Reading an antibody interface with a GNAT acetyltransferase

The target is an acetyltransferase (GNAT) family protein from Spirochaetota, possibly one domain of it: MDIEIRREREDDYRKVEELTREAFWDIHFPGCDEHYLVHVLRSHPDFIPELDYVALVDGKIVGNIMYAKAFVENENGERLEVISFGPVSVLPSYQHKGVGTSLIQHSLRQAMNMGHKVVVIYGHPYNYCKYGFVGAKSLNISDENGRFPYSMLAIEIQKGFLNDHKWKFIPSRVYELDAAESEKFDKTFPKKEKGFKPSQEEFRIACHAYVE

The starting antibody Fv, numbered sequentially along each chain, is: VH: DVQLQESGPSLVKPSQTLSLTCSVTGDSMTNHKDSWIRKFPGNRLEYMGYVFYDGVTGYNPSLKSRISITRDTSKNQYYLDLNSVTTEDTATYYCANGSMAYWGQGTLVTVSA VL: DIVLTQSPATLSVTPGNSVSLSCRASQSIEEELHWYQQKSHESPRLLIKYATERFSGIPSRFSGSGSGTDFTLSINSVETEDFGMYFCQQLFTRLRTFGGGTKLEIK

In silico complex, binder last:
């Protein structure tokens, strides 16, 4: 299966929103809001358009990855610019076939070529450690409250910038979605029934899990 | 099919504000950014800036303190204001859609005392 | 800041002959490059999008190639209506930039 990776184009915007809605529907909670995140990311000043990629199979858009700027702040109040990706979406019928791998590897190579230093994400460790991500605690990166979420992962794509400092991750405010606007945006898509999936309970558990 | 049309004054005095309107007809622009471009005498094109559907803008650094781009979605229009103009701002001004496949006809603006 | 350098500045050609126009980027822009034609007293006309994709309604004698830093617009068997200015434009960054242009004129 040949996977093509290219930059997202304006003609792709709605297709990417649809694919994201399909990929995340009922996964974390009944319905989803990740297609709204995709929609508002593109205009946000933290968005990194040079790292906005789609994956194509036989001319069909089947996956997407988007990045935003963020920073980490050390105990001395000094800041280091980092980047974060999310959402990462793959159409359900194309999952587990290398699409997500192609998106992540391509975008990390581009991030390195652009001079980015550290990537911090929230994700299941099983899905990301194969790319060299480690638990953020291993790099002394905590959340804003000084705790180490199970799902917080980081990778140094250039070493020598974190040193031995303690860092707090400060994500972009783009991820603070307006629930009313998200619901309004969702109504522009075909009606889709909300339901239960076991992944919703797994997500609830993971959101309260920390590493000591 | 998208059609764009620039409108505004053809003559502006130095130190004044140049104000132009782009009127858009055809396909909706609600999910796109829209652009202003100008062509100087001597055929040099300059990308001036953009505005997104939600009002977020980006400007060419050479114009940053003088330029403002806004939009009115209800009128399907967006606007260019360029403050404190000089004769160096004499150019043909174009609006273009987000993909830049569709451009207006252009309007020549002369800055002269 | 991405600079696009077009060469030559002027190209003289006899109708029926073929030409190639060059656009070179100061850094890799992948395939994020458009080609435009602009005739006197007209607005720019999109010819080639994303380095290689001919825009709707553009004659097949126009083609684009290249990626990264080096891009070419080719015109097979130039016709009299093809004379005018040609510009490249990068779309790699939000603030787009244009090349300085190539004038195609009758020999």

All structures and binding outcomes here are predictions from a modeled interface, not measurements.

Step 1. The starting design is the first reference. VH F52 rests against target R42 and S43, and VH G98 grazes target E10. VL F92 lies against target R7 and E50, with a backbone hydrogen bond to R7. What follows from VH F52N + VH G98N + VL F92D?

Result: The variant is predicted to bind much worse, with no reliable pose. Replacing two aromatic rings with small polar groups probably removes useful packing.

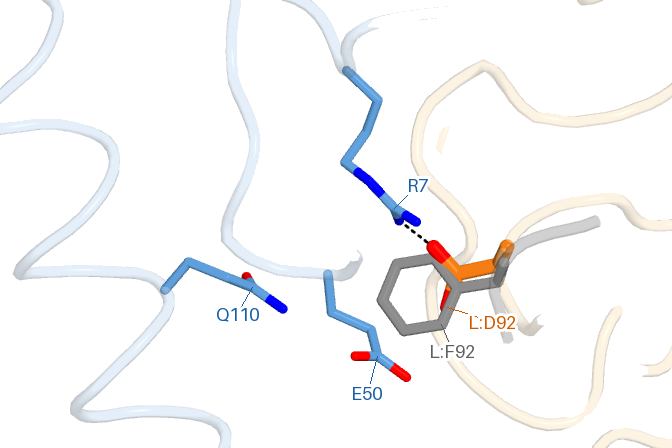
VL F92D near target R7, E50 and Q110, with the old side chain gray, the new one orange and target residues blue. Only one of the repeated predictions is pictured each time, with dashes for its possible hydrogen bonds; the text counts only contacts that most of the models share.

Step 2. VH S99 hydrogen-bonds to target E10 through its backbone, and VL E53 forms a salt bridge with target R9. How does VH S99Y + VL E53Y + VL F92W fare?

Result: Predicted affinity is far lower, and the model cannot place the antibody confidently. Tyrosine cannot keep the salt bridge, and the larger rings may crowd the interface.

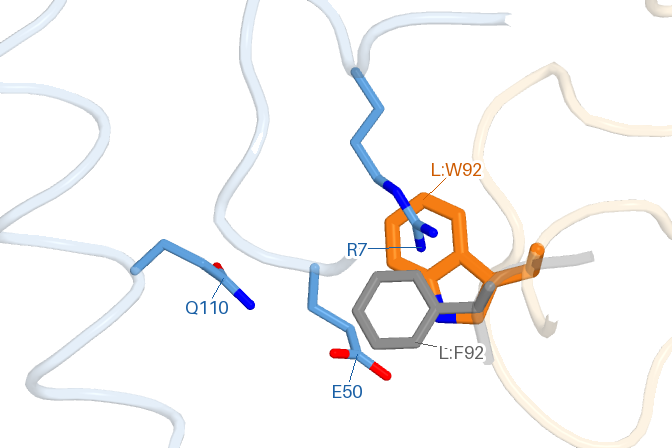
VL F92W beside target R7, E50 and Q110.

Step 3. VH M29 has no lasting target contact, the backbone of VH K33 hydrogen-bonds to target E10, and VH D54 hydrogen-bonds to target S43. What does VH M29I + VH K33N + VH D54N do?

Result: It is predicted to bind much better and becomes the reference. Both hydrogen bonds survive, VH N33 also packs against E10, and VH I29 stays out of contact. VH Y53 gains packing with target Y13 and a hydrogen bond to target R42, while VL R94 loses its bond to the target H44 backbone. The neutral amides may help the VH loops settle, but no single change can be credited.

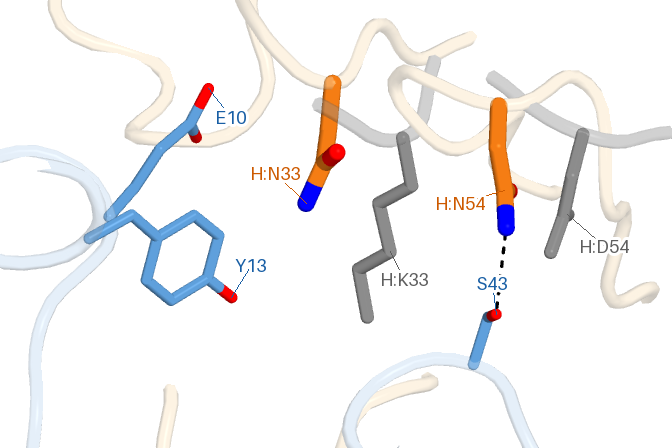
VH K33N + VH D54N with target E10, Y13 and S43.

Step 4. VH N54 bonds to target S43, while VL Y50 lies against target R9 and VL E53 pairs with its charge. What happens with VH N54E + VL Y50R + VL E53K?

Result: The set is predicted to be strongly deleterious, leaving no dependable pose. Two new positive charges beside R9 would likely replace attraction with repulsion.

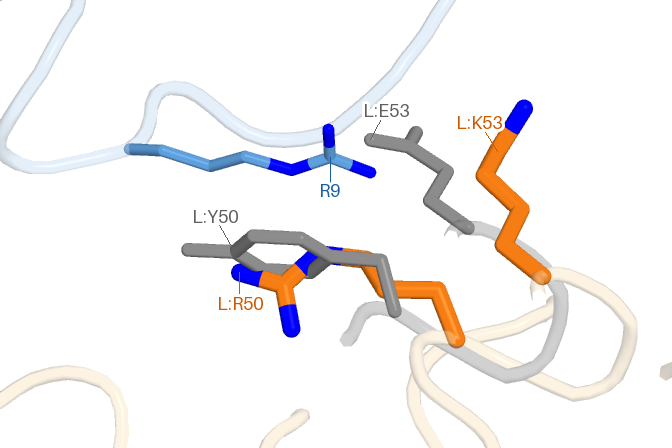
VL Y50R + VL E53K next to target R9.

Step 5. VH F52 covers target R42 and S43, VH S99 bonds to target E10, and VL L91 only brushes target R7. How does VH F52W + VH S99D + VL L91I compare?

Result: It comes out far behind in the prediction, without a trustworthy pose. Tryptophan may not fit the phenylalanine's space, and aspartate may be repelled by E10.

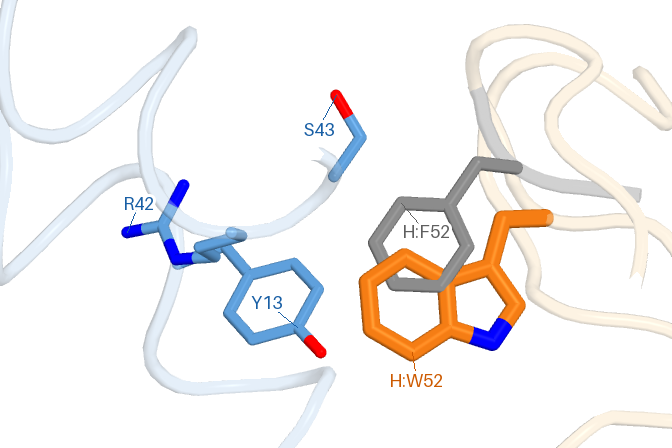
VH F52W among target Y13, R42 and S43.

Step 6. VL R94 hydrogen-bonds to the target R42 backbone and lies along target F47 and P49. VL T93 skims target E50, and VH I29 makes no stable contact. What comes of VH I29M + VL T93L + VL R94A?

Result: The changes are predicted to destabilize the complex greatly, and the pose is uncertain. A plausible cause is that alanine has neither arginine's reach nor its hydrogen-bonding tip.

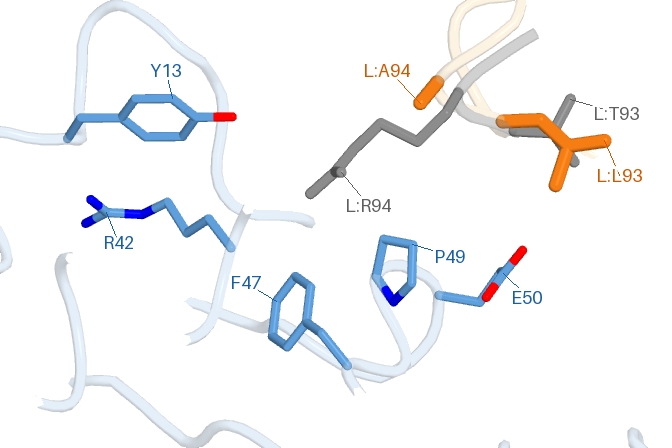
VL R94A + VL T93L with target R42, F47, P49 and E50.

Step 7. VH H32 lightly touches target E10, where VH S99 bonds, and VL E31 grazes target R6, R7 and R9. What is the effect of VH H32K + VH S99R + VL E31Y?

Result: Predicted affinity is much lower. The pose shifts, and VH R99 packs and forms a salt bridge with target D11 in place of the E10 bond. VH K32 and VL Y31 make only faint contacts. The new charge pair apparently cannot repay the displacement.

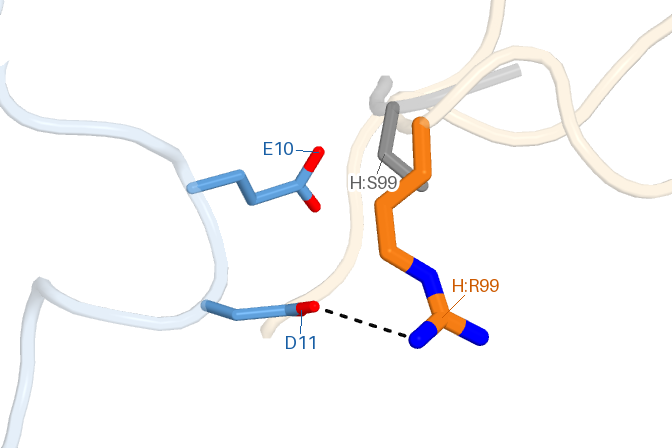
VH S99R near target E10 and D11.

Step 8. VH Y53 packs against target Y13 and H39 and hydrogen-bonds to target R42 and the H39 backbone. With VH F52 on target R42 and S43 and VH S99 at target E10, what does VH F52Y + VH Y53M + VH S99A bring?

Result: The variant is predicted to bind far worse, and no convincing pose emerges. Methionine lacks both ring and hydroxyl, which may undo this cluster of contacts.

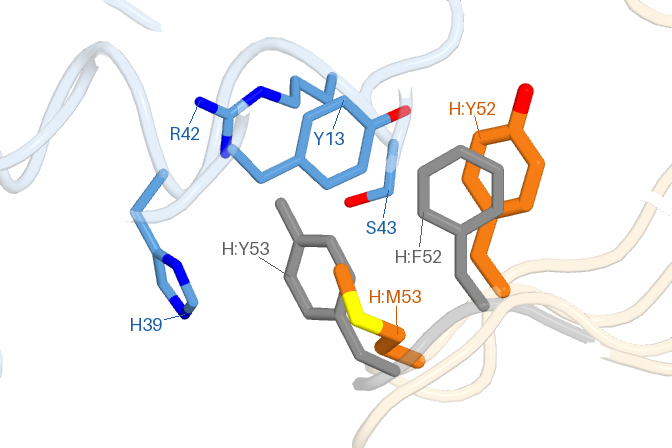
VH Y53M + VH F52Y with target Y13, H39, R42 and S43.

Step 9. VH Y53 engages target Y13, H39 and R42, while VL E31 sits loosely by target R6, R7 and R9, and VL T93 by target E50. Where does VH Y53K + VL E31R + VL T93V land?

Result: It comes out behind in the prediction. VH K53 holds no lasting contact, and packing is lost between VH N33 and target E10 and between VH F52 and R42. VL V93 packs against E50, and VL R31 gains a salt bridge to target E4 but sits near the like-charged R9. The VH losses probably outweigh these gains.

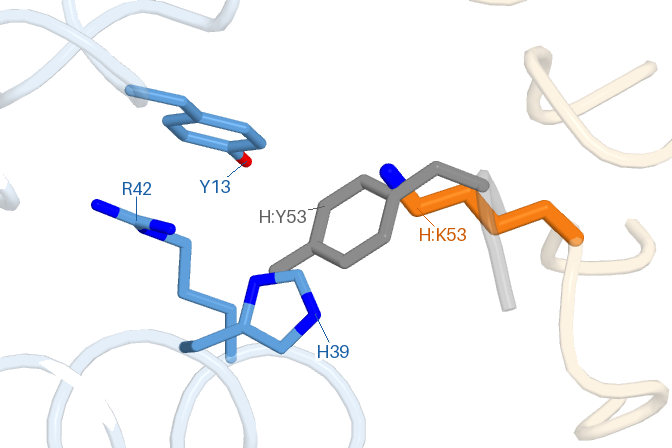
VH Y53K facing target Y13, H39 and R42.

Step 10. VL E32 lies against target R7, and VL Y50 and VL E53 flank target R9. What about VL E32W + VL Y50L + VL E53L?

Result: This is predicted to be highly deleterious, with no well-defined pose. Hydrophobic replacements likely leave the two arginines short of acidic partners.

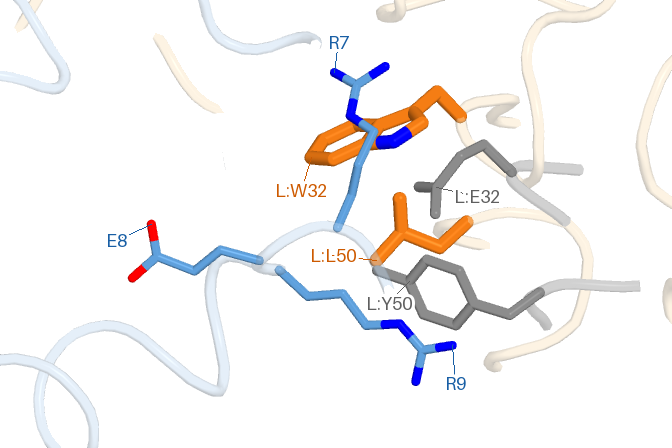
VL E32W + VL Y50L beside target R7, E8 and R9.

Step 11. VH Y53 contacts target Y13, H39 and R42, VH G98 just reaches target E10, and VL Y50 leans on target R9. How does VH Y53M + VH G98E + VL Y50A perform?

Result: Predicted affinity falls sharply, and the placement is unreliable. Losing both tyrosines may weaken both chains' hold, while the glutamate may clash with E10.

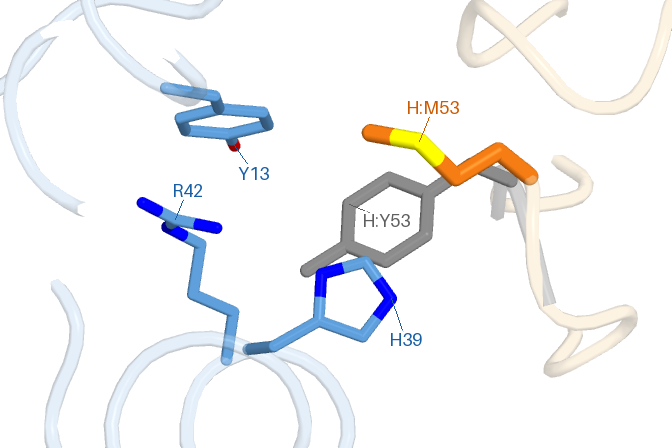
VH Y53M laid onto the reference pose, with target Y13, H39 and R42.

Step 12. VL Y50 packs against target R9, while VL L91 and VL T93 make glancing contact with target R7 and E50, respectively. What does VL Y50N + VL L91F + VL T93S yield?

Result: It is predicted to bind much worse. VL N50 and VL F91 both pack against R9, and VL S93 loses touch. VL E31 gains a salt bridge to R9 but nears the like-charged target E4, and VL E30 loses its hydrogen bond to target Y53. These mixed shifts do not clearly explain so large a drop.

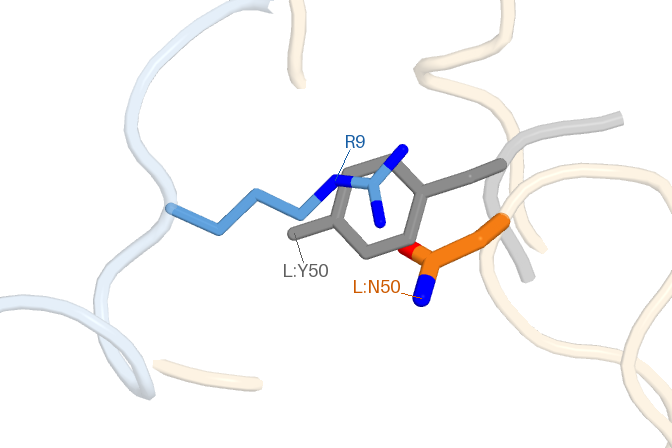
VL Y50N at target R9.

Step 13. VH F52 sits on target R42 and S43, with VH G98 close to target E10 and VL L91 close to target R7. What follows from VH F52S + VH G98D + VL L91I?

Result: The set is predicted to destabilize the complex severely, and no firm pose is found. Serine probably leaves the ring's space empty, and aspartate brings negative charge toward E10.

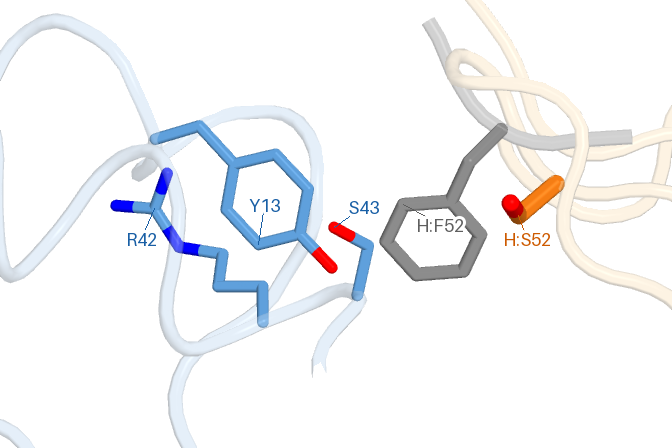
VH F52S with target Y13, R42 and S43.

Step 14. VH V56 packs against target S43, VH G58 has no lasting contact, and VL T93 grazes target E50. How does VH V56A + VH G58Y + VL T93S fare?

Result: It is predicted to be beneficial and becomes the reference. VH A56 only brushes S43, VH Y58 makes no stable contact, and VL S93 still grazes E50. VL R94 regains its hydrogen bond to the target H44 backbone, so the benefit may be indirect. VL T93S also appears in step 12, so it guarantees no gain.

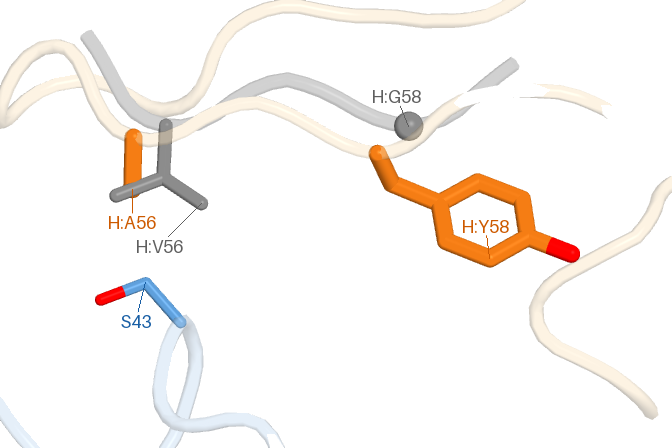
VH V56A + VH G58Y near target S43.

Step 15. VH H32 skims target E10, VH D34 has no persistent target contact, and VL S93 skims target E50. What happens with VH H32K + VH D34W + VL S93G?

Result: Predicted affinity is higher, making this the reference. The contacts are essentially unchanged and do not explain the gain. The presence of VH H32K here suggests that step 7 suffers mainly from its other changes.

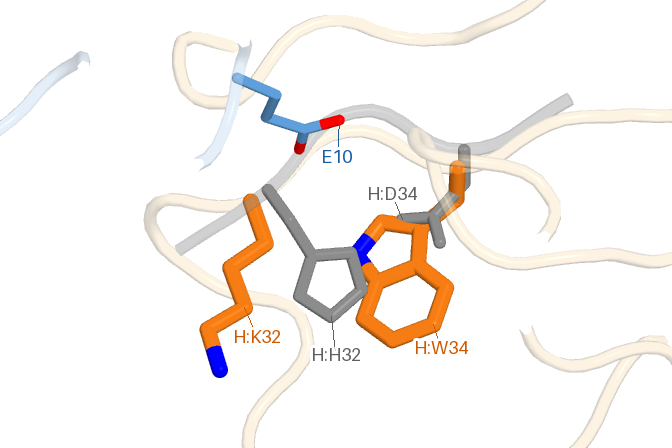
VH H32K + VH D34W near target E10.

Step 16. VH Y53 now packs against target Y13, H39 and R42, bonding to the latter two. VL Y50 rests on target R9, and VL F92 bonds to target R7 and packs against target E50. What does VH Y53F + VL Y50N + VL F92L do?

Result: It comes out far behind in the prediction. VH F53 retains only its H39 packing, while VL L92 keeps the old contacts. VL N50 packs against and hydrogen-bonds to R9, and VL E32 gains a salt bridge there, but VL E30 loses one with R7. The missing VH Y53 hydroxyl is a likely contributor, though not tested alone.

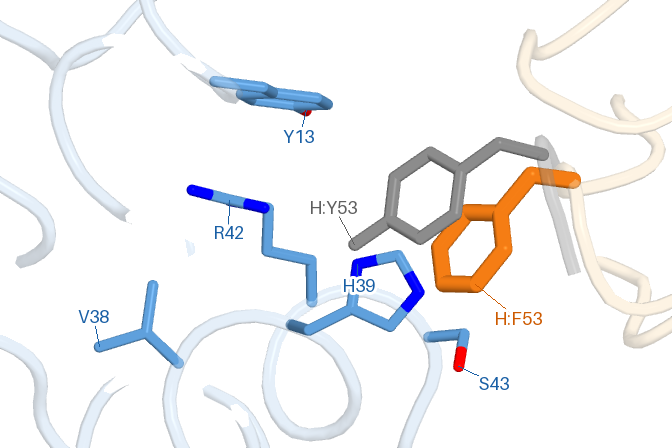
VH Y53F among target Y13, V38, H39, R42 and S43.

The best design overall comes from step 15 and is predicted to bind far better than the start. It carries VH M29I + H32K + K33N + D34W + D54N + V56A + G58Y and VL T93G: VH: DVQLQESGPSLVKPSQTLSLTCSVTGDSITNKNWSWIRKFPGNRLEYMGYVFYNGATYYNPSLKSRISITRDTSKNQYYLDLNSVTTEDTATYYCANGSMAYWGQGTLVTVSA VL: DIVLTQSPATLSVTPGNSVSLSCRASQSIEEELHWYQQKSHESPRLLIKYATERFSGIPSRFSGSGSGTDFTLSINSVETEDFGMYFCQQLFGRLRTFGGGTKLEIK

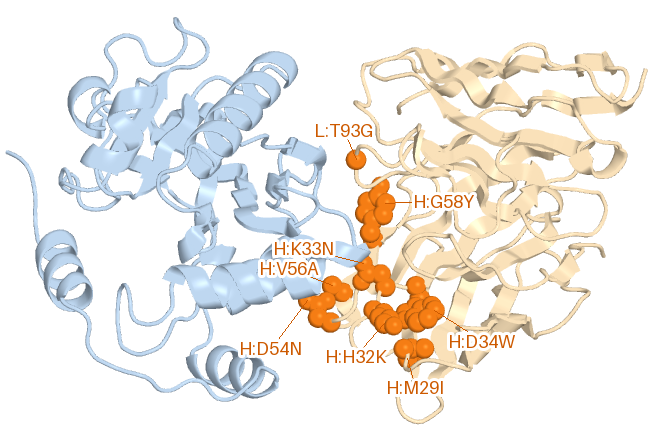
The whole final complex, target pale blue and antibody pale orange, with side chains that differ from the start as orange spheres.

Against the target's helical patch of Y13, H39, R42 and S43, the predictions favor phenylalanine at VH 52, tyrosine's ring and hydroxyl at VH 53, and a neutral hydrogen-bonding asparagine at VH 54. Target E10 takes backbone hydrogen bonds from compact VH N33 and VH S99, with glycine kept at VH 98.

Around target R7 and R9, they favor glutamates at VL 30, 32 and 53 and aromatic rings at VL 50 and 92. Arginine at VL 94 reaches the backbone of target R42 and H44.

Because every step combines changes, single-position preferences remain inferences. The predictions argue against positive charges beside target R9, new acids or bulk at VH 98 and 99, and replacing the contacting aromatics, even with close relatives. They favor preserving these anchors while varying the residues around them.